The target is an Ig-like C2-type domain of human palladin.

Target sequence: PHFLQAPGDLTVQEGKLCRMDCKVSGLPTPDLSWQLDGKPVRPDSAHKMLVRENGVHSLIIEPVTSRDAGIYTCIATNRAGQNSFSLELVVA

Starting antibody Fv, with heavy (HC) and light (LC) chains each numbered sequentially: VH: QVQLVQSGAEVKKPGASVKVSCKAFGYISTVNPYHWVRQAPGQGLEWVGWIIPRIGKTNYAQKFQGRVTMTRDTSISTAYMELSRLRSDDTAVYYCARQPDTFIALAIWGQGTMVTVSS VL: DIQMTQSPSSVSASVGDRVTIACRASESIEKLLNWYQQRPGKAPQLLIYAASSLQSGVPSRFSGSGSGTDFTLTINSLQPEDFATYYCQQQYDQPWTFGGGTKLEIK

A model of the two together, with the target as the first chain:
Amino acid sequence: PHFLQAPGDLTVQEGKLCRMDCKVSGLPTPDLSWQLDGKPVRPDSAHKMLVRENGVHSLIIEPVTSRDAGIYTCIATNRAGQNSFSLELVVA
Amino acid sequence: QVQLVQSGAEVKKPGASVKVSCKAFGYISTVNPYHWVRQAPGQGLEWVGWIIPRIGKTNYAQKFQGRVTMTRDTSISTAYMELSRLRSDDTAVYYCARQPDTFIALAIWGQGTMVTVSS
Amino acid sequence: DIQMTQSPSSVSASVGDRVTIACRASESIEKLLNWYQQRPGKAPQLLIYAASSLQSGVPSRFSGSGSGTDFTLTINSLQPEDFATYYCQQQYDQPWTFGGGTKLEIK
Repeated sequence: PHFLQAPGDLTVQEGKLCRMDCKVSGLPTPDLSWQLDGKPVRPDSAHKMLVRENGVHSLIIEPVTSRDAGIYTCIATNRAGQNSFSLELVVA
Repeated sequence: QVQLVQSGAEVKKPGASVKVSCKAFGYISTVNPYHWVRQAPGQGLEWVGWIIPRIGKTNYAQKFQGRVTMTRDTSISTAYMELSRLRSDDTAVYYCARQPDTFIALAIWGQGTMVTVSS
Repeated sequence: DIQMTQSPSSVSASVGDRVTIACRASESIEKLLNWYQQRPGKAPQLLIYAASSLQSGVPSRFSGSGSGTDFTLTINSLQPEDFATYYCQQQYDQPWTFGGGTKLEIK
């Protein structure tokens, strides 16, 4: 899998919305997962993962808290291999 | 080719502190943590914690919370583990180790640092 | 904490033998199970990650299998350099925990 677009580092005010978008290609269609500091991010009312058209994936965090700060890694996997990118989220 | 080189052996008395260094040669992203793992003589492996070099965030096993401090200096690609209020059962080889990617396990290990705590 | 139990604690075998080492987790860890080899006086070396993925440079006589709670490491046709201690380790949740080890000795 290849990331065609990936976000860089972000700074977001506590209590606000954070949106991380990426675009991935590859065959078979890759599965995506997100980690914060190496631990899987689980969907809940404040953490939503969207699969959009044309290989676009989003992680949406609202409201952002200090517990959300750290290193996010997005991992794309299919049987042809794995690829990832990382970014830092700073909560001000 | 990534290598981790650790500081030399230490002999300490109970109640003292020890600080072990781990210098990385070669490229690994600063978002990938340094892990510390210890092994008492004749015993198995025990995870101590990690530090993410880029942001300085740490995570310690509960057993070491309050006694261990992990730091780093990214300008010299070096991580440190300091263990305070040493006891005889802290006698162990202390390893640093790194993941080359977060989906791969600890593929890169330092040579280990023997810390002996005796009166 | 997730406890990892290895069996046997030691095994005696001869060059050319096939050896199987078991590792069981106290709760499901999916496939997030790694295997390490440690020769006397040396740092551990990664053999297998994600239950069955062979690390670069590791001989194909090593293989891993399992998911959930039960995992095995198999060494086909033992070589002299394989006499070492083997550890499993879960990467599912922190703190990362290791099995107690299995010492593989020459018979």

Every structure and binding effect described here is computed rather than measured.

The first variant combines HC Arg54Gly and HC Thr102Asn. In the parent, meaning the best design so far, Arg54 forms salt bridges with target Asp9 and Glu88, while Thr102 has no steady contact. The variant is predicted to bind far less tightly and has no reliable placement on the target. Losing the salt bridges is a likely cause, though the replacements are not tested separately.

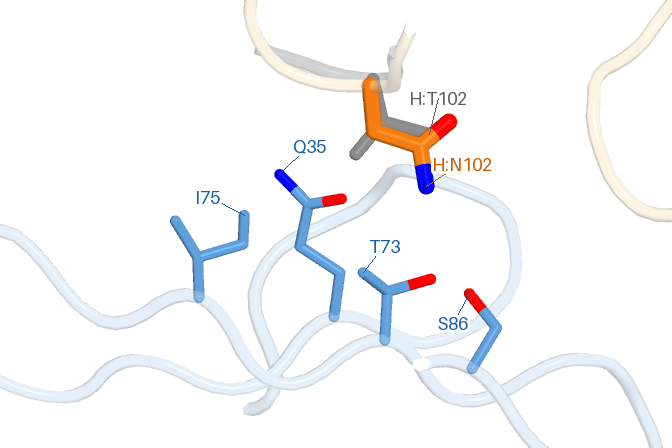
HC Thr102Asn is overlaid on the parent's pose, with the old side chain gray, the new one orange, and target Gln35, Thr73, Ile75 and Ser86 blue. The close-ups each come from a single predicted structure, whose polar contacts are dashed; the text follows the consensus of the predictions, so the two can differ.

HC Lys57Glu replaces a lysine that rests against target Asp37 in a salt bridge. Predicted affinity: a steep decline from the parent. The new contacts are uncertain, but reversing the charge probably turns attraction into repulsion.

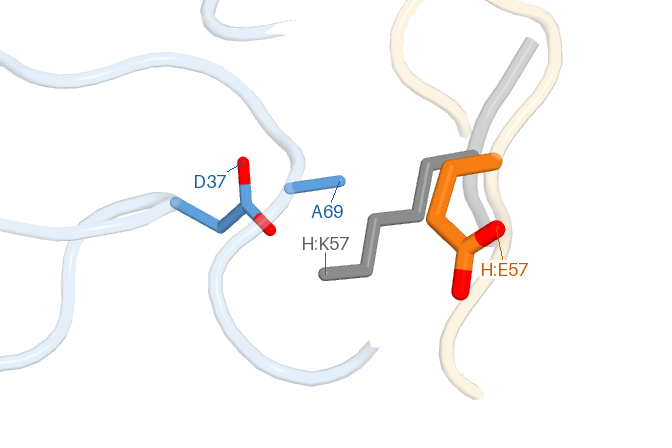
HC Lys57Glu is overlaid on the parent's pose near target Asp37 and Ala69.

HC Asp101Asn and LC Asp93Gln neutralize acids that graze target Ser84 and Lys39, respectively. This variant is expected to bind less tightly than the parent. Its placement is unresolved, so weaker attraction to Lys39 is only a possible explanation.

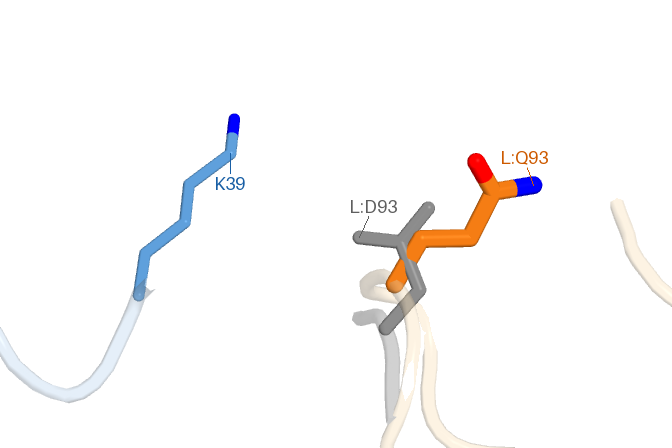
LC Asp93Gln is shown with target Lys39.

HC Val31Trp enlarges a residue lying against target Ile71 and Ser86, while HC Lys57Asn removes the charge paired with target Asp37. Computed binding trails the parent's by a wide margin, and no dependable complex emerges. Crowding by tryptophan, the missing salt bridge, or both could be responsible.

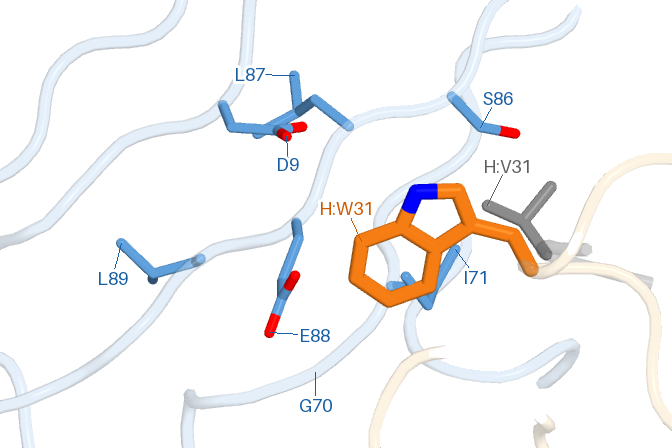
HC Val31Trp is overlaid on the parent's pose near target Ile71, Ser86, Leu87 and Glu88.

Consider LC Gln94Thr, which shortens a side chain that brushes target Asp37. Predicted binding hardly changes, and the parent stays. Thr94 has no steady contact, but the binder shifts: HC Asp101 hydrogen-bonds to target Ser84, and HC Phe103 meets target Ile75 and Ser84. These added contacts bring no evident benefit.

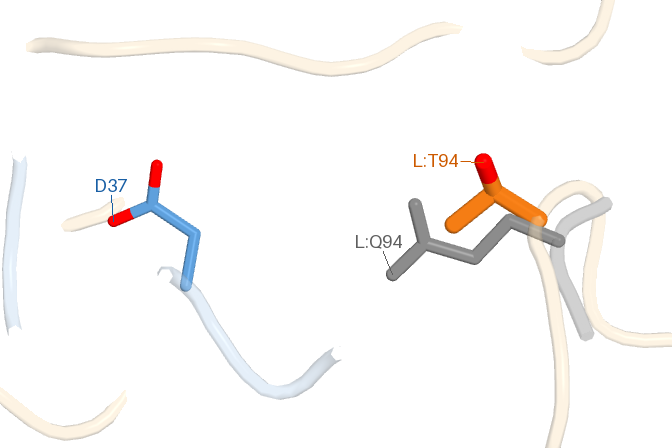
LC Gln94Thr is shown with target Asp37.

HC Gln99Asp puts an acid in CDR-H3 where glutamine makes no lasting target contact. Modelling suggests that it severely hinders recognition. With the complex unresolved, contacts offer no explanation, though the shorter, charged side chain might disturb the loop.

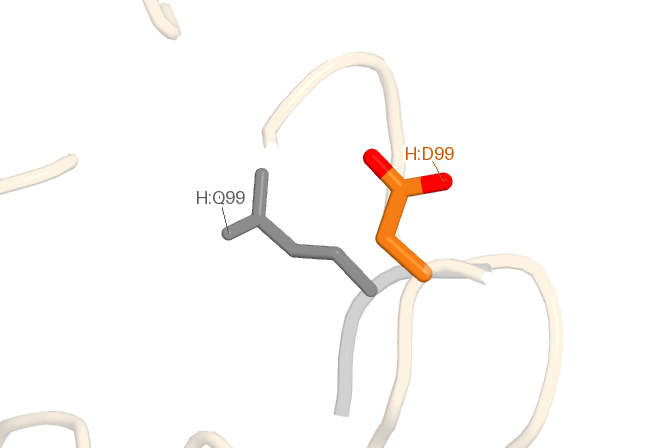
HC Gln99Asp is shown with no target residue close enough to draw.

HC Val31Ile adds a carbon beside target Ile71 and Ser86, and HC Thr102Ser trims a residue with no steady partner. The complex is predicted to be less tight than the parent's, and its geometry is uncertain. Isoleucine may fit poorly, or threonine's methyl group may help shape CDR-H3.

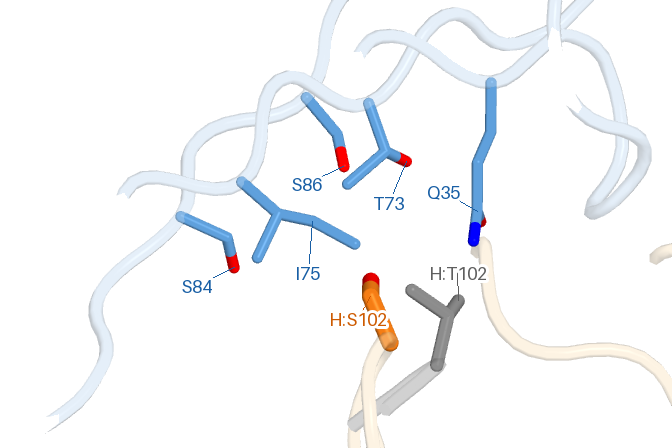
HC Thr102Ser is shown with target Gln35, Thr73, Ile75, Ser84 and Ser86.

HC Val31Leu alters the same contact with target Ile71 and Ser86, while HC Phe103Ile replaces a ring lying against target Gln82. Predicted affinity: a large improvement, making this the new parent. Both residues keep their partners. In addition, HC Trp50 reaches target Gly38, and the HC Thr102 backbone hydrogen-bonds to target Ser84. The reshaped hydrophobic side chains may let the loops seat more closely, but neither can be credited alone.

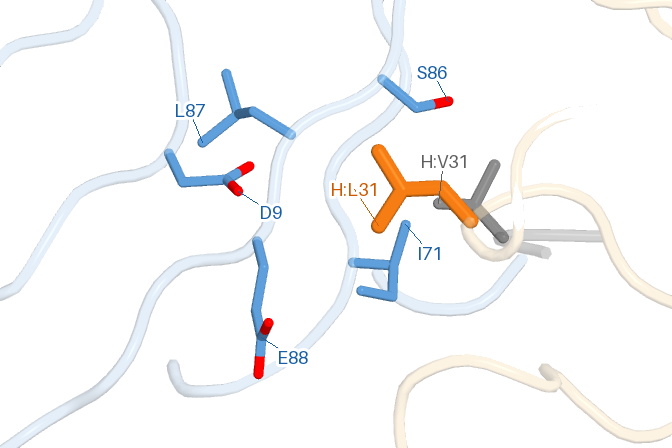
HC Val31Leu is shown with target Asp9, Ile71, Ser86, Leu87 and Glu88.

LC Tyr49His changes a framework residue that leans on target Gln82. This variant is expected to bind about as tightly as the parent and is not kept. The smaller histidine only skims Gln82, suggesting that close packing here contributes little.

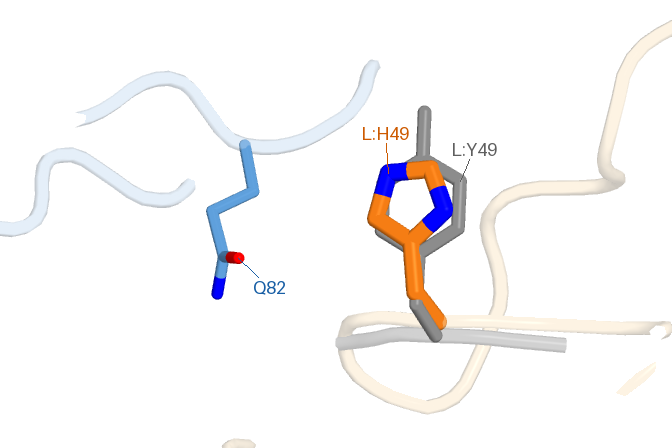
LC Tyr49His is shown with target Gln82.

HC Gln99Arg comes with LC Gln94Ile. Gln99 has no steady contact, while Gln94 in this parent hydrogen-bonds to the target Asp37 backbone and touches Gly38. Computed binding surpasses the parent's, and both replacements carry forward. Arg99 hydrogen-bonds to target Ser84 and Ser86. Ile94 lies against target Gly38 and Lys39, with a backbone-to-backbone hydrogen bond to Gly38. The HC Asp101 backbone also bonds to target Ser84, while LC Lys31 loses contact with target Thr77. Arginine's reach plausibly suits the serine-bearing strand, although isoleucine may contribute too.

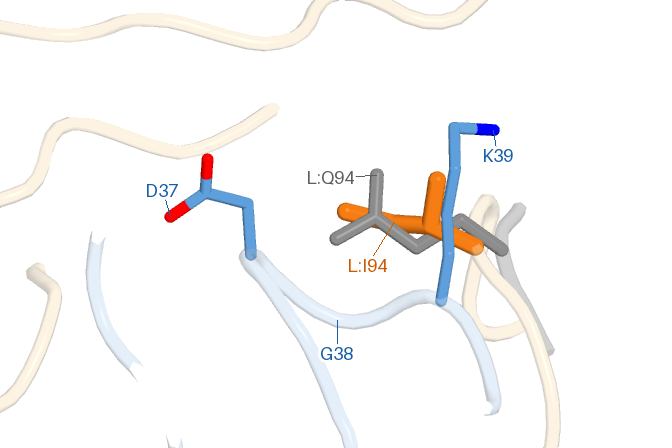
LC Gln94Ile is shown with target Asp37, Gly38 and Lys39.

Consider LC Gln91Ser, at a residue whose backbone hydrogen-bonds to target Gln35. It helps predicted binding and joins the parent. The backbone bond persists, and HC Thr102 now touches target Asn83. The benefit may be indirect, with the smaller side chain leaving CDR-H3 room to settle.

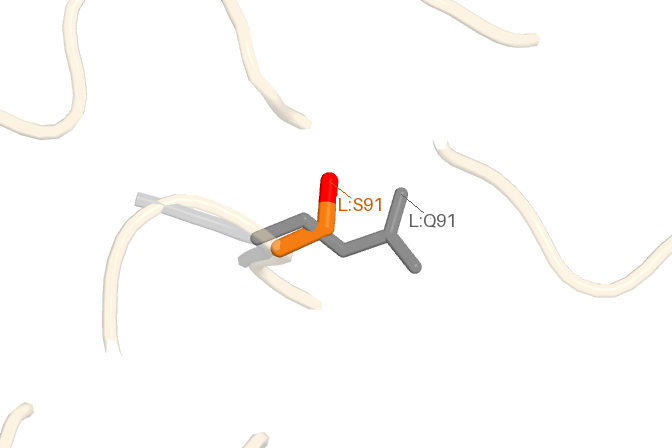
LC Gln91Ser is shown with no target residue close enough to draw.

HC Trp50His shrinks the ring covering target Asp37 and Gly38, and LC Ile94Gln restores glutamine where isoleucine meets target Gly38 and Lys39. Modelling suggests that the pair hinders recognition. His50 only grazes Asp37, whereas Gln94 retains the packing and trades the Gly38 hydrogen bond for one to the Asp37 backbone. Losing tryptophan's broad surface seems the likelier cause, though it is not isolated.

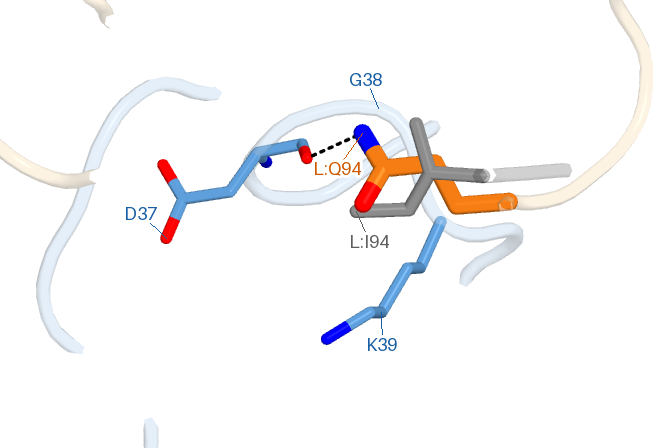
LC Ile94Gln is shown with target Asp37, Gly38 and Lys39.

LC Ser52His accompanies LC Tyr92Trp. Ser52 has no steady contact, while Tyr92 rests on target Pro40 and hydrogen-bonds through its backbone to target Gln35. The predicted complex is about as tight as the parent's, so neither replacement is kept. His52 reaches target Arg79 without apparent gain. Trp92 preserves both interactions, suggesting that either aromatic ring can cover the proline.

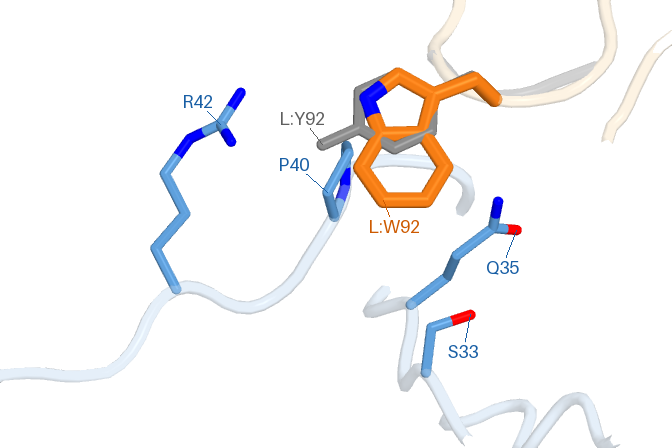
LC Tyr92Trp is shown with target Ser33, Gln35, Pro40 and Arg42.

LC Ile29Val trims a residue with no lasting target contact, and LC Ile94Thr makes the side chain against target Gly38 and Lys39 polar. Predicted affinity: little departure from the parent, which stays. Thr94 keeps the packing and backbone bond at Gly38 and exchanges packing for hydrogen bonds at Lys39. The trade appears roughly even, perhaps because polar groups must shed water to pair.

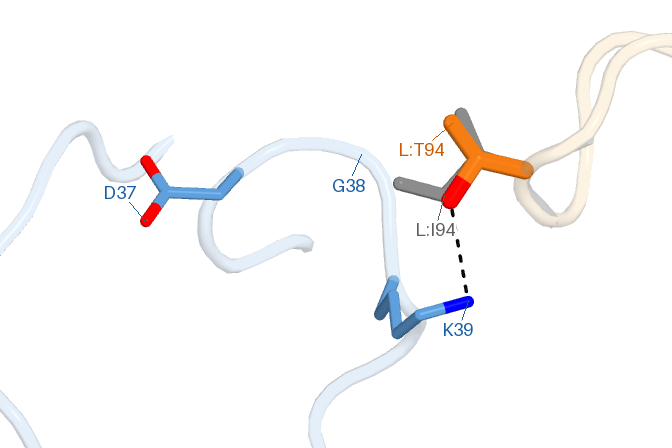
LC Ile94Thr is shown with target Asp37, Gly38 and Lys39.

LC Ser53Gln lengthens a residue that skims target Arg79, Ala80 and Gly81. This variant is expected to bind about as tightly as the parent and is set aside. Gln53 hydrogen-bonds to the Arg79 backbone and lies against Gly81, but ordering a flexible side chain may cost as much as these contacts return.

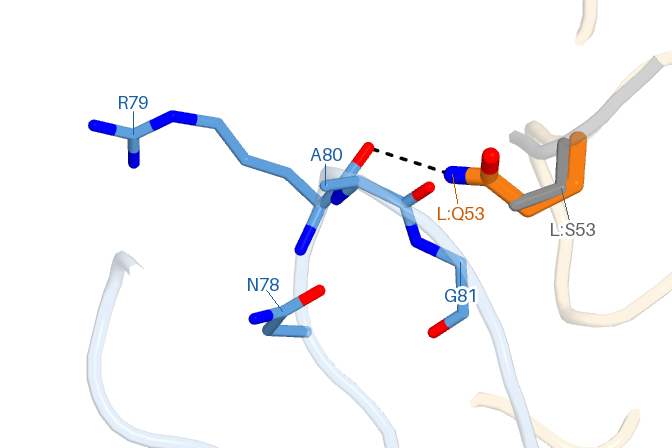
LC Ser53Gln is shown with target Asn78, Arg79, Ala80 and Gly81.

LC Tyr92Asp replaces the ring on target Pro40, together with LC Ile94Thr at the contact with target Gly38 and Lys39. Computed binding trails the parent's. Asp92 keeps its backbone bond to target Gln35 but loses Pro40. Thr94 makes the same contacts as when it was tolerated alongside LC Ile29Val, which points to Tyr92Asp as the probable cause.

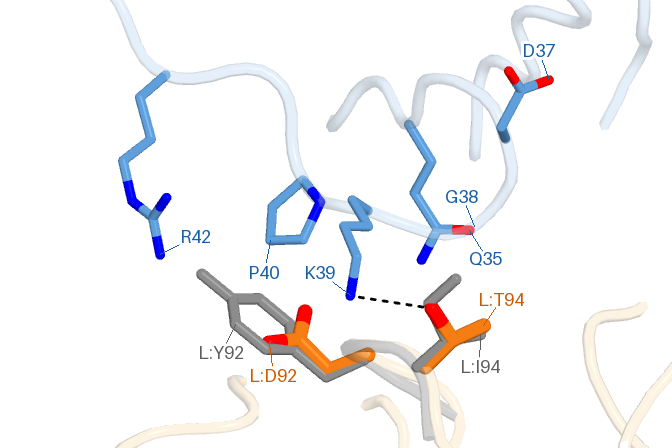
LC Tyr92Asp and Ile94Thr are shown with target Gln35, Gly38, Lys39 and Pro40.

The best design carries HC Val31Leu, Gln99Arg and Phe103Ile with LC Gln91Ser and Gln94Ile. It is predicted to bind far better than the start, and its interface is modelled with confidence.

Final sequence: VH: QVQLVQSGAEVKKPGASVKVSCKAFGYISTLNPYHWVRQAPGQGLEWVGWIIPRIGKTNYAQKFQGRVTMTRDTSISTAYMELSRLRSDDTAVYYCARRPDTIIALAIWGQGTMVTVSS VL: DIQMTQSPSSVSASVGDRVTIACRASESIEKLLNWYQQRPGKAPQLLIYAASSLQSGVPSRFSGSGSGTDFTLTINSLQPEDFATYYCQQSYDIPWTFGGGTKLEIK

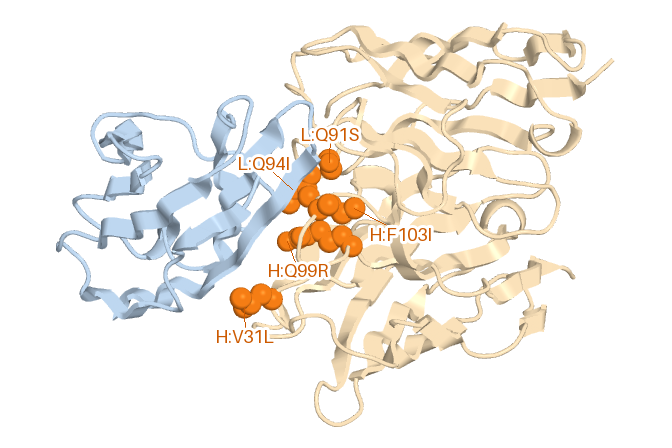
The final complex shows the target in pale blue, the binder in pale orange, and side chains that differ from the start as orange spheres.

Against this target, the predictions favor positive charges facing its acids: HC Arg54 for target Asp9 and Glu88, and HC Lys57 for target Asp37. LC Asp93 supplies the opposite pairing with target Lys39. Hydrophobic spots take aliphatic side chains, with HC Leu31, Ile52 and Ile55 around target Ile71, and HC Ile104 and LC Leu32 on target Ile75. Leucine at HC 31 is favored together with isoleucine at HC 103, although the latter is not among the final steady contacts.

Along the target strand from Gln82 to Ser86, the models favor hydrogen bonds from the CDR-H3 backbone and a long donor, HC Arg99. The target loop from Asp37 to Pro40 suits broad aromatic rings at HC 50 and LC 92, with isoleucine or threonine at LC 94. Nearby, serine is preferred to glutamine at LC 91.

The predictions argue against acids at HC 57, HC 99 and probably LC 92. Paired replacements also caution against removing HC Arg54, shrinking HC Trp50, or neutralizing HC Asp101 and LC Asp93 together. Extra contacts from LC 52 or 53 around target Arg79 bring no clear predicted gain.